Engineer: The target is a DUF1905 domain-containing protein from Sphingomonadaceae, possibly just one domain of it.

Its sequence is MARATRSAGGRARLHAPDPADGFAGGEPLAHDSAEAPSFVPMPPAITFTVTPRFDGDMSAIPIGFDQRAVFGMARPPVVVTINGYSYRSTIAIMRGETFVPLRRSHRKAAGVISGQAYDVTLALDTAPRTVDLPDDLAAALDTVGARAGWDALSFTTRREHVETIAAAKRPETRDKRVSAAVAAASR

The starting binder, a 69-residue minibinder, is MSRRVREALDELYDEVEDFLDANLRYSDEEIARAGIRIALQRLGEDEIRDLSEFYRQIKRYLRRLRRER

Folding the sequences together gives this model.
Amino acid sequence: MARATRSAGGRARLHAPDPADGFAGGEPLAHDSAEAPSFVPMPPAITFTVTPRFDGDMSAIPIGFDQRAVFGMARPPVVVTINGYSYRSTIAIMRGETFVPLRRSHRKAAGVISGQAYDVTLALDTAPRTVDLPDDLAAALDTVGARAGWDALSFTTRREHVETIAAAKRPETRDKRVSAAVAAASR
Amino acid sequence: MSRRVREALDELYDEVEDFLDANLRYSDEEIARAGIRIALQRLGEDEIRDLSEFYRQIKRYLRRLRRER
């Protein structure tokens, strides 16, 4: 009888946090004792193999492990890595099912197709959600000195401005939308 | 509503969009309750003193998004 090396189910394998791996710019602070080396621990992560659920237009990554044991909470914010593509999401529990949403834009960008299994990594997301600032909006905010006012806007307001700017097809329309965002940031 | 609670609500709006963009068939009430559980997990009960208003704001946002899709 062949021994299976997939005892944890080949569906999931817990990443032990390795304080030395993959973390740049770490704080030289020892957590254990004054003699310990200084480094910043990696956030909890797990890698597992799964076939994402496609049900018509719906898609999700089913969770077959105890996420509370891995992340310390039932609905952790996570960075998802699938097929070489990464996005931010949250583990959800709905109608007794545990999963991560796989929105259409993300599955298309990742090239995820129905019926295929992927190695998925979920890592605890410890960073606040941010809105990437387009270069021209950043420059316009800096020129007027409105960067602090922009940072004081809500996440939703900042995201809507950036999305509206990105959707402009004509340079004149884009410039007007940049000006509107600067005005909102200026009061 | 406090600044910390407003920021948490803003962060949760992206999760709401993930549900709709994934085309999952959950009611506004189910999604809003999930949002409340996430917020309580992250902020604690004392920071979310008016859960009814928090719930109503998520539902209002969901209705807007559904009309726009």
């Amino acid at each position: 009888m062949a021994r299976a090396t997939r005892s944890a189910g080949g569906r999931a394998r817990l990443h032990a946090p390795d304080p030395a791996d993959g973390f740049a710019g770490g704080e030289p602070l020892a957590h254990d004792s004054a003699e310990a080396p200084s480094f910043v621990p990696m956030p909890p992560a797990i890698t597992f193999t799964v076939t994402p659920r496609f049900d018509g237009d719906m898609s999700a990554i089913p969770i077959g492990f105890d996420q509370r044991a891995v992340f310390g909470m039932a609905r952790p914010p996570v960075v998802v890595t699938i097929n070489g593509y990464s996005y931010r999401s949250t583990i959800a529990i709905m109608r007794g099912e545990t999963f991560v949403p796989l929105r259409r834009s993300h599955r298309k960008a990742a090239g995820v197709i129905s019926g295929q299994a992927y190695d998925v990594t979920l890592a605890l997301d410890t960073a606040p959600r941010t809105v990437d600032l387009p270069d021209d909006l950043a420059a316009a905010l800096d020129t007027v000195g409105a960067r602090a006012g922009w940072d004081a806007l809500s996440f939703t307001t900042r995201r809507e401005h950036v999305e509206t700017i990105a959707a402009a097809k004509r340079p004149e329309t884009r410039d007007k939308r940049v000006s509107a965002a600067v005005a909102a940031a200026s009061r | 509503m406090s600044r910390r609670v407003r920021e948490a609500l803003d962060e949760l709006y992206d999760e709401v969009e993930d549900f709709l963009d994934a085309n999952l068939r959950y009611s506004d009430e189910e999604i809003a309750r999930a949002g409340i559980r996430i917020a309580l997990q992250r902020l604690g009960e004392d920071e979310i003193r008016d859960l009814s208003e928090f719930y109503r704001q998520i539902k209002r946002y969901l209705r807007r998004l559904r009309r726009e899709r």

What is the site like?

Analyst: The target offers a hydrophobic patch on its strands (Met94, Phe99, Pro101), loop arginines (Arg75, Arg95, Arg103, Arg129), and Ser154 leading into a helix at Phe155 and Thr156. All structures and binding effects here are computed and would need testing in the lab.

Engineer: How does predicted binding shift, if at all, with Asp10Ala in the binder's first helix?

Analyst: It shifts upward, and this candidate becomes the baseline. Asp10 hydrogen-bonded to the target's Thr156 and Phe155 backbone; Ala10 makes a backbone-to-backbone bond with Phe155. The binder's Asp14 gives up a salt bridge to target Arg159 but bonds to Ser154 and the Thr156 backbone. The smaller side chain probably lets the helix settle closer.

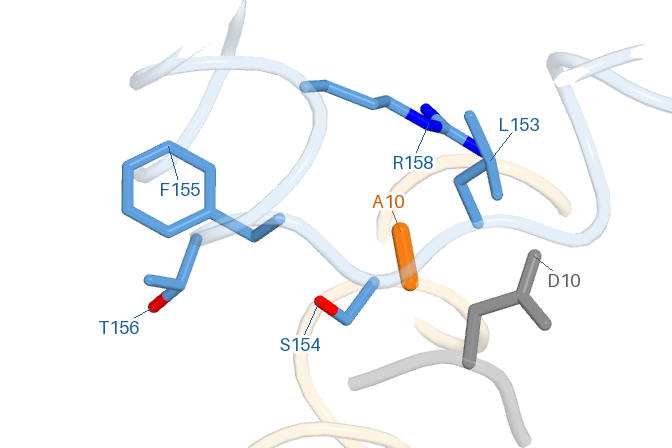
Asp10Ala near target Ser154, Phe155 and Thr156, with the old side chain gray, the new one orange and target residues blue. These views use one predicted model apiece and draw its polar contacts as dashes; the description keeps to bonds found in a majority of the models.

Engineer: Is binding preserved, improved or reduced by Arg37Glu, in the second helix?

Analyst: Improved, in the prediction, so the edit joins the baseline. Both side chains lie against the target's Arg75, but glutamate replaces a like charge with an opposite one, which likely relieves repulsion.

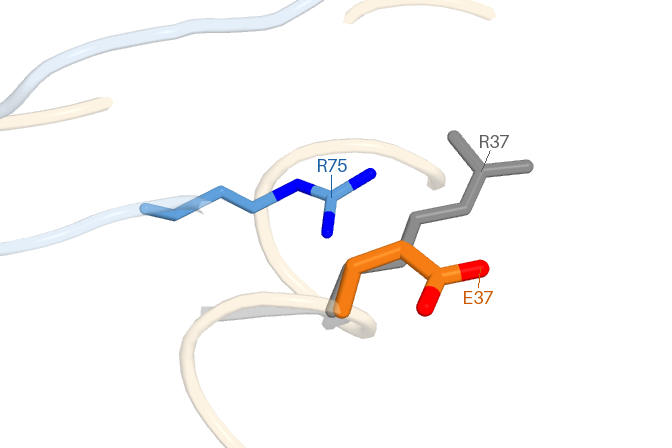
Arg37Glu beside target Arg75.

Engineer: Is Tyr13Glu, in the first helix, expected to increase affinity?

Analyst: No, a large decrease is expected. The ring rested on the target's Ala152 and Ser154, whereas glutamate finds no lasting partner. The binder shifts, and its Ala10 loses the bond to Phe155.

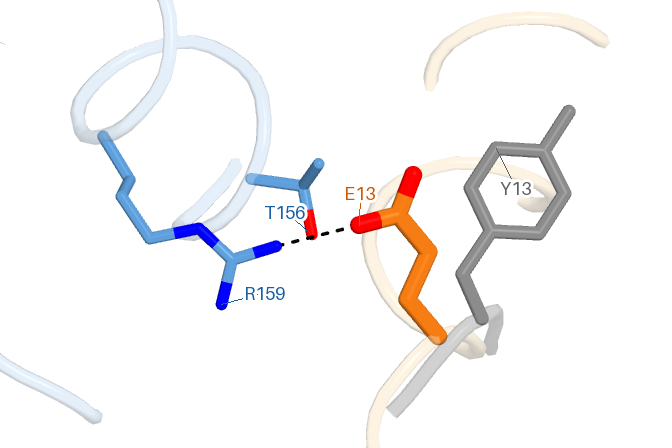
Tyr13Glu near target Thr156 and Arg159, with the old binder laid onto the new pose.

Engineer: Which way does Glu17Val, a turn further along, move binding?

Analyst: Sharply downward, as modelled. Glu17 formed a salt bridge with the target's Arg103, which short, neutral valine only grazes. The binder moves and loses bonds to target Ser154 and Phe155, suggesting that the charge pair helps position the helix.

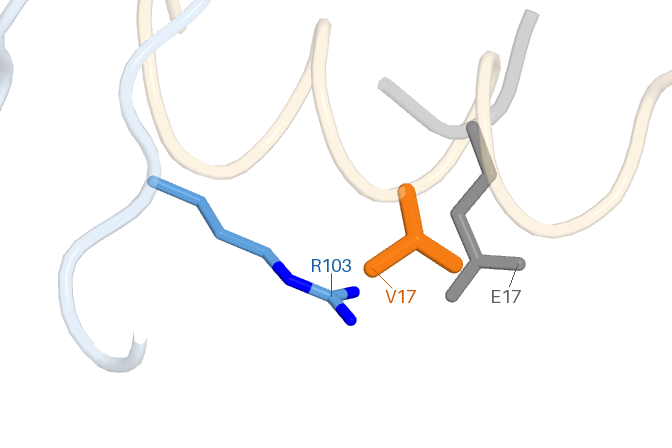
Glu17Val beside target Arg103.

Engineer: Does Ala10Leu preserve, improve or reduce binding?

Analyst: It reduces predicted binding. Leucine makes no stable contact, the backbone bond to target Phe155 disappears, and the binder's Tyr13 and Asp14 let go of Ser154. There seems to be too little room for it.

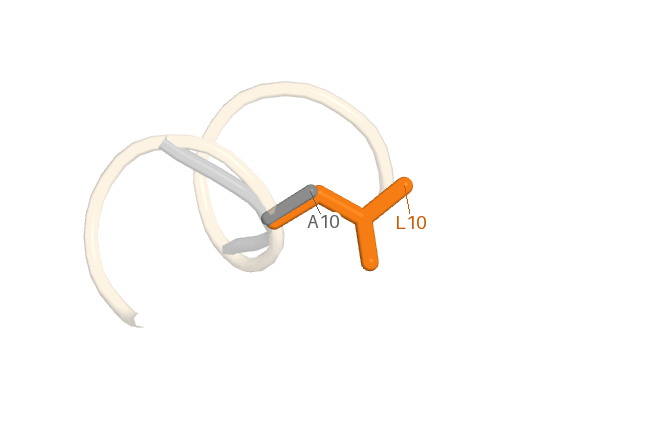
Ala10Leu, with the old binder laid onto the new pose and no target residue close enough to draw.

Engineer: Should we expect higher affinity from Asp14Glu, in the same helix?

Analyst: No, much lower affinity is expected. Asp14 hydrogen-bonded to the target's Ser154 and Thr156, while glutamate merely touches Phe155. The charge is unchanged, so the extra methylene probably carries the carboxylate past its partners.

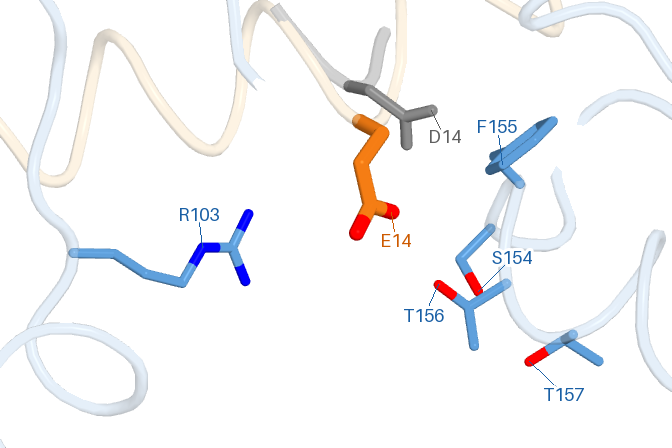
Asp14Glu near target Ser154, Phe155 and Thr156.

Engineer: How does binding respond to Tyr26Lys, in the loop between the binder's helices?

Analyst: The prediction falls steeply. Tyrosine lay against the target's Met94, Arg95 and Phe99. Lysine keeps Met94 and gains a salt bridge to Glu97, apparently a poor substitute for a broad ring. The binder's Arg25 also loses its backbone bond to Arg95.

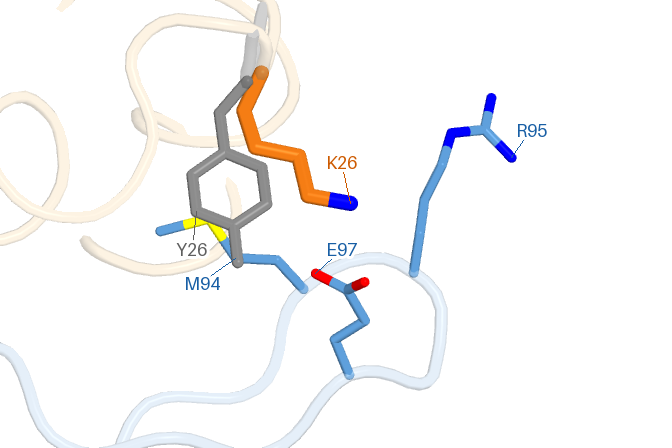
Tyr26Lys near target Met94, Arg95 and Glu97, with the old binder laid onto the new pose.

Engineer: Is binding kept, strengthened or weakened by Ala22Pro, at the end of the first helix?

Analyst: Greatly weakened, by the prediction. Alanine nestled against the target's Phe99 and Pro101. With proline, no reliable bound arrangement emerges, so its contacts are unknown. Lacking an amide hydrogen, it may distort the helix.

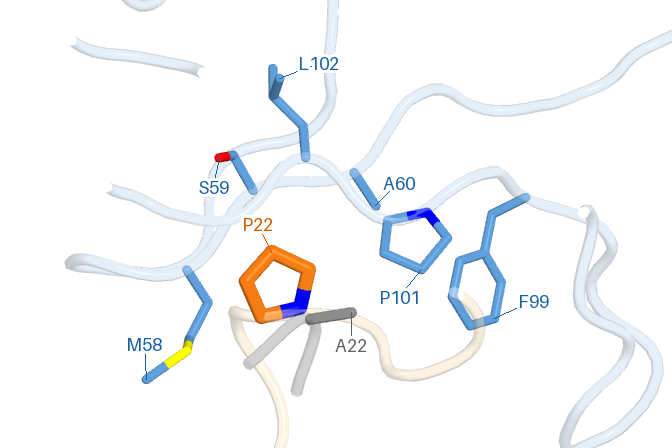
Ala22Pro near target Ser59, Phe99 and Pro101, with the variant laid onto the earlier design's pose.

Engineer: Is the reversion Ala10Asp expected to raise affinity?

Analyst: No, a decrease is expected. Aspartate again reaches the target's Ser154 and Thr156, but the binder shifts and its Asp14 loses bonds to Ser154 and the Thr156 backbone. As with leucine, a larger residue here seems to cost its neighbor.

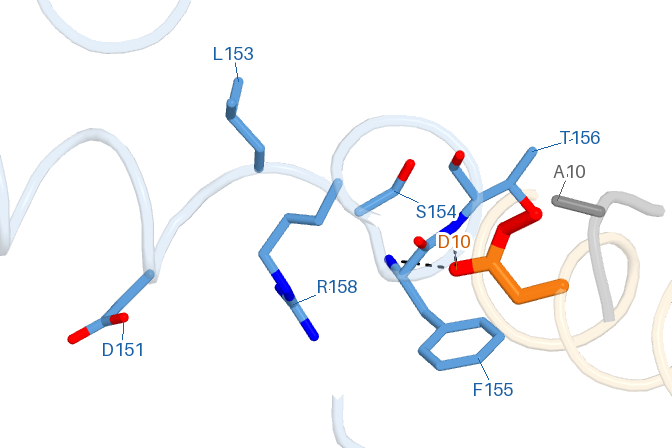
Ala10Asp near target Ser154, Phe155 and Thr156.

Engineer: Does binding shift with Tyr13Met?

Analyst: It shifts downward in the model. Like glutamate, methionine fails to hold the target's Ala152 and Ser154, and the binder's Ala10 loses its bond to Phe155. The ring's shape may matter, beyond being uncharged.

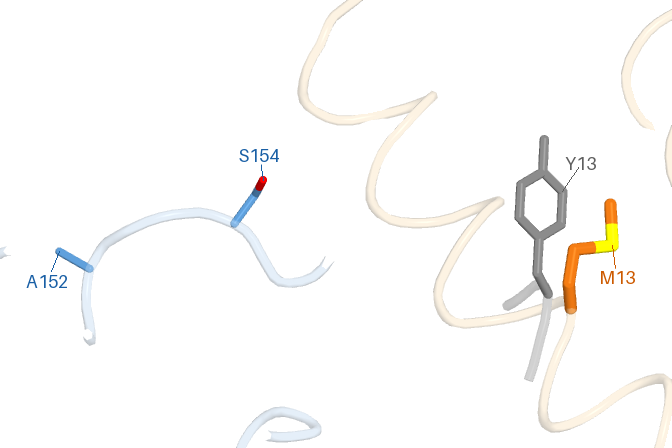
Tyr13Met beside target Ala152 and Ser154.

Engineer: Is binding preserved, improved or reduced following Glu11Met, in the first helix?

Analyst: Reduced, computationally. Glu11 leaned on the target's Arg129, and methionine has no persistent contact. No salt bridge was evident, but an acid plausibly suits that positive neighbor.

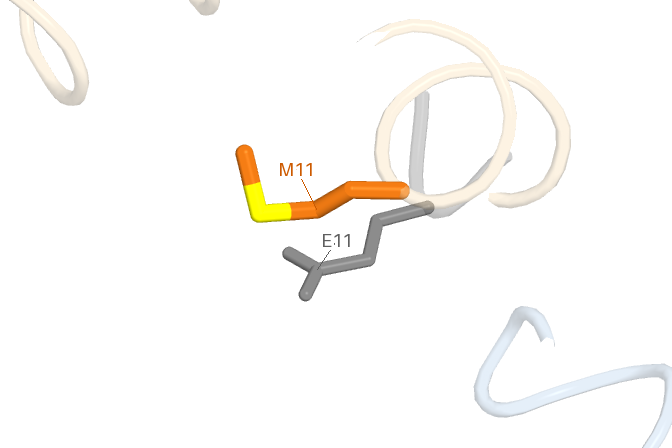
Glu11Met, with the old binder laid onto the new pose and no target residue within drawing range.

Engineer: Is an affinity gain expected from Asp14Thr?

Analyst: No, a large loss is expected. Threonine touches the target's Phe155 and hydrogen-bonds to Arg159, but abandons Ser154 and Thr156. Together with the glutamate result, this suggests that both aspartate's length and its carboxylate matter.

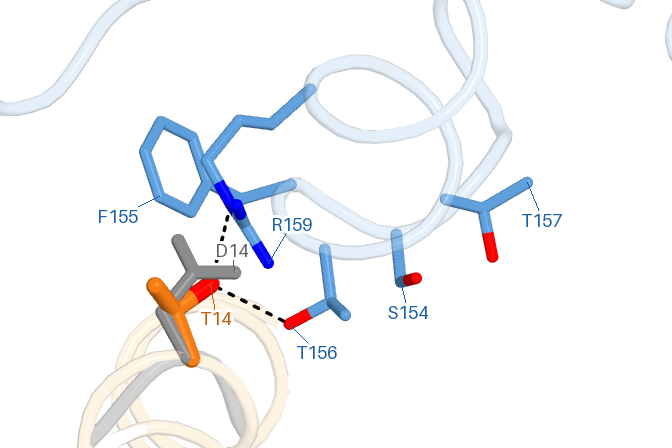
Asp14Thr near target Ser154, Phe155, Thr156 and Arg159.

Engineer: Where does Asp18Glu, also in the first helix, take binding?

Analyst: Downward, in the prediction. Glutamate stays against the target's Pro101 but trades the Arg103 salt bridge for a hydrogen bond to Ser89. The shorter acid appears better placed for that arginine.

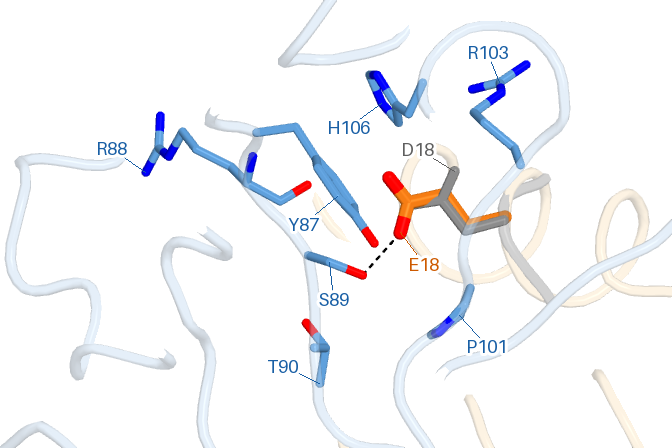
Asp18Glu near target Ser89, Pro101 and Arg103.

Engineer: Does Tyr26Phe leave binding the same, better or worse?

Analyst: Worse, as computed. Phenylalanine meets the same target residues, Met94, Arg95 and Phe99, so the contacts don't explain the cost of removing the hydroxyl.

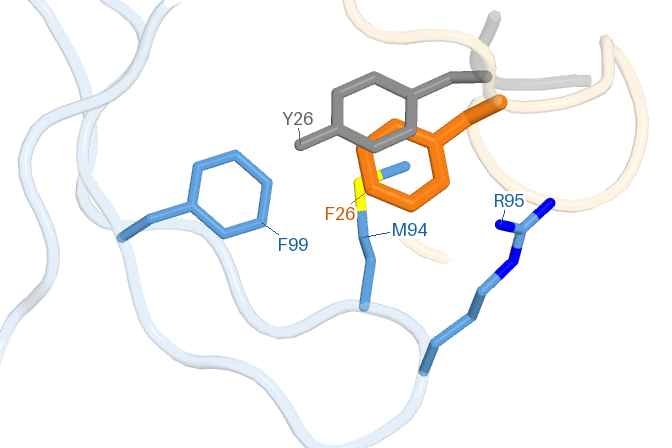
Tyr26Phe near target Met94, Arg95 and Phe99, with the old binder laid onto the new pose.

Engineer: Is Phe19Leu, in the first helix, expected to increase affinity?

Analyst: Yes, an increase is expected, and the edit is kept. Phenylalanine touched the target's Ala92, Met94 and Pro101; leucine sits against Met94 and Phe99. The binder's Asp18 gains a hydrogen bond to Ser89, though its Ala22 leaves Pro101. The smaller hydrophobic side chain may fit this patch more comfortably.

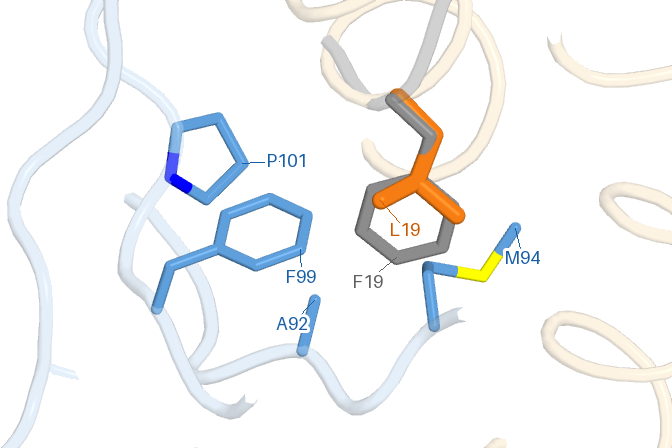
Phe19Leu near target Ala92, Met94, Phe99 and Pro101.

Engineer: Which design comes out best overall?

Analyst: The one combining Asp10Ala, Arg37Glu and Phe19Leu. Its predicted binding is far better than the starting binder's, and its interface is modelled with confidence, including a salt bridge from its Glu37 to target Arg75.

Its sequence is MSRRVREALAELYDEVEDLLDANLRYSDEEIARAGIEIALQRLGEDEIRDLSEFYRQIKRYLRRLRRER

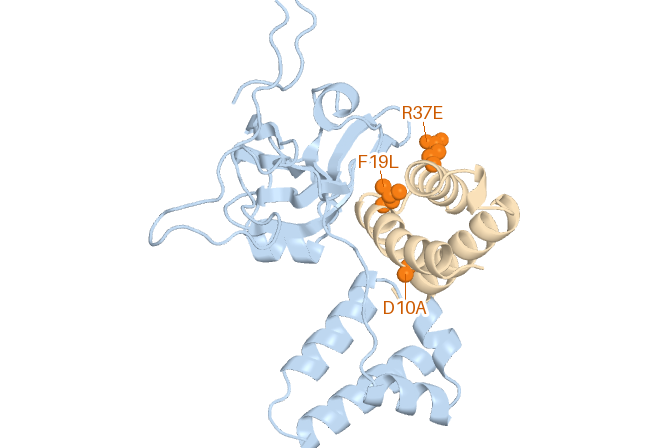
The whole final complex, with the target pale blue, the binder pale orange and side chains that differ from the start as orange spheres.

Engineer: So what does this target want from a binder?

Analyst: Along the target's Ala152 to Thr156, the predictions favor a small binder residue at 10, tyrosine at 13 and aspartate at 14. They favor acids facing the target's arginines: the binder's Glu11 by Arg129, Glu17 and Asp18 by Arg103, and Glu37 by Arg75. Against the target's Met94 and Phe99, they favor leucine at binder position 19 and tyrosine at 26. They argue against bulk at 10, replacing either tyrosine, lengthening the aspartates at 14 and 18, proline at 22 and a positive charge at 37.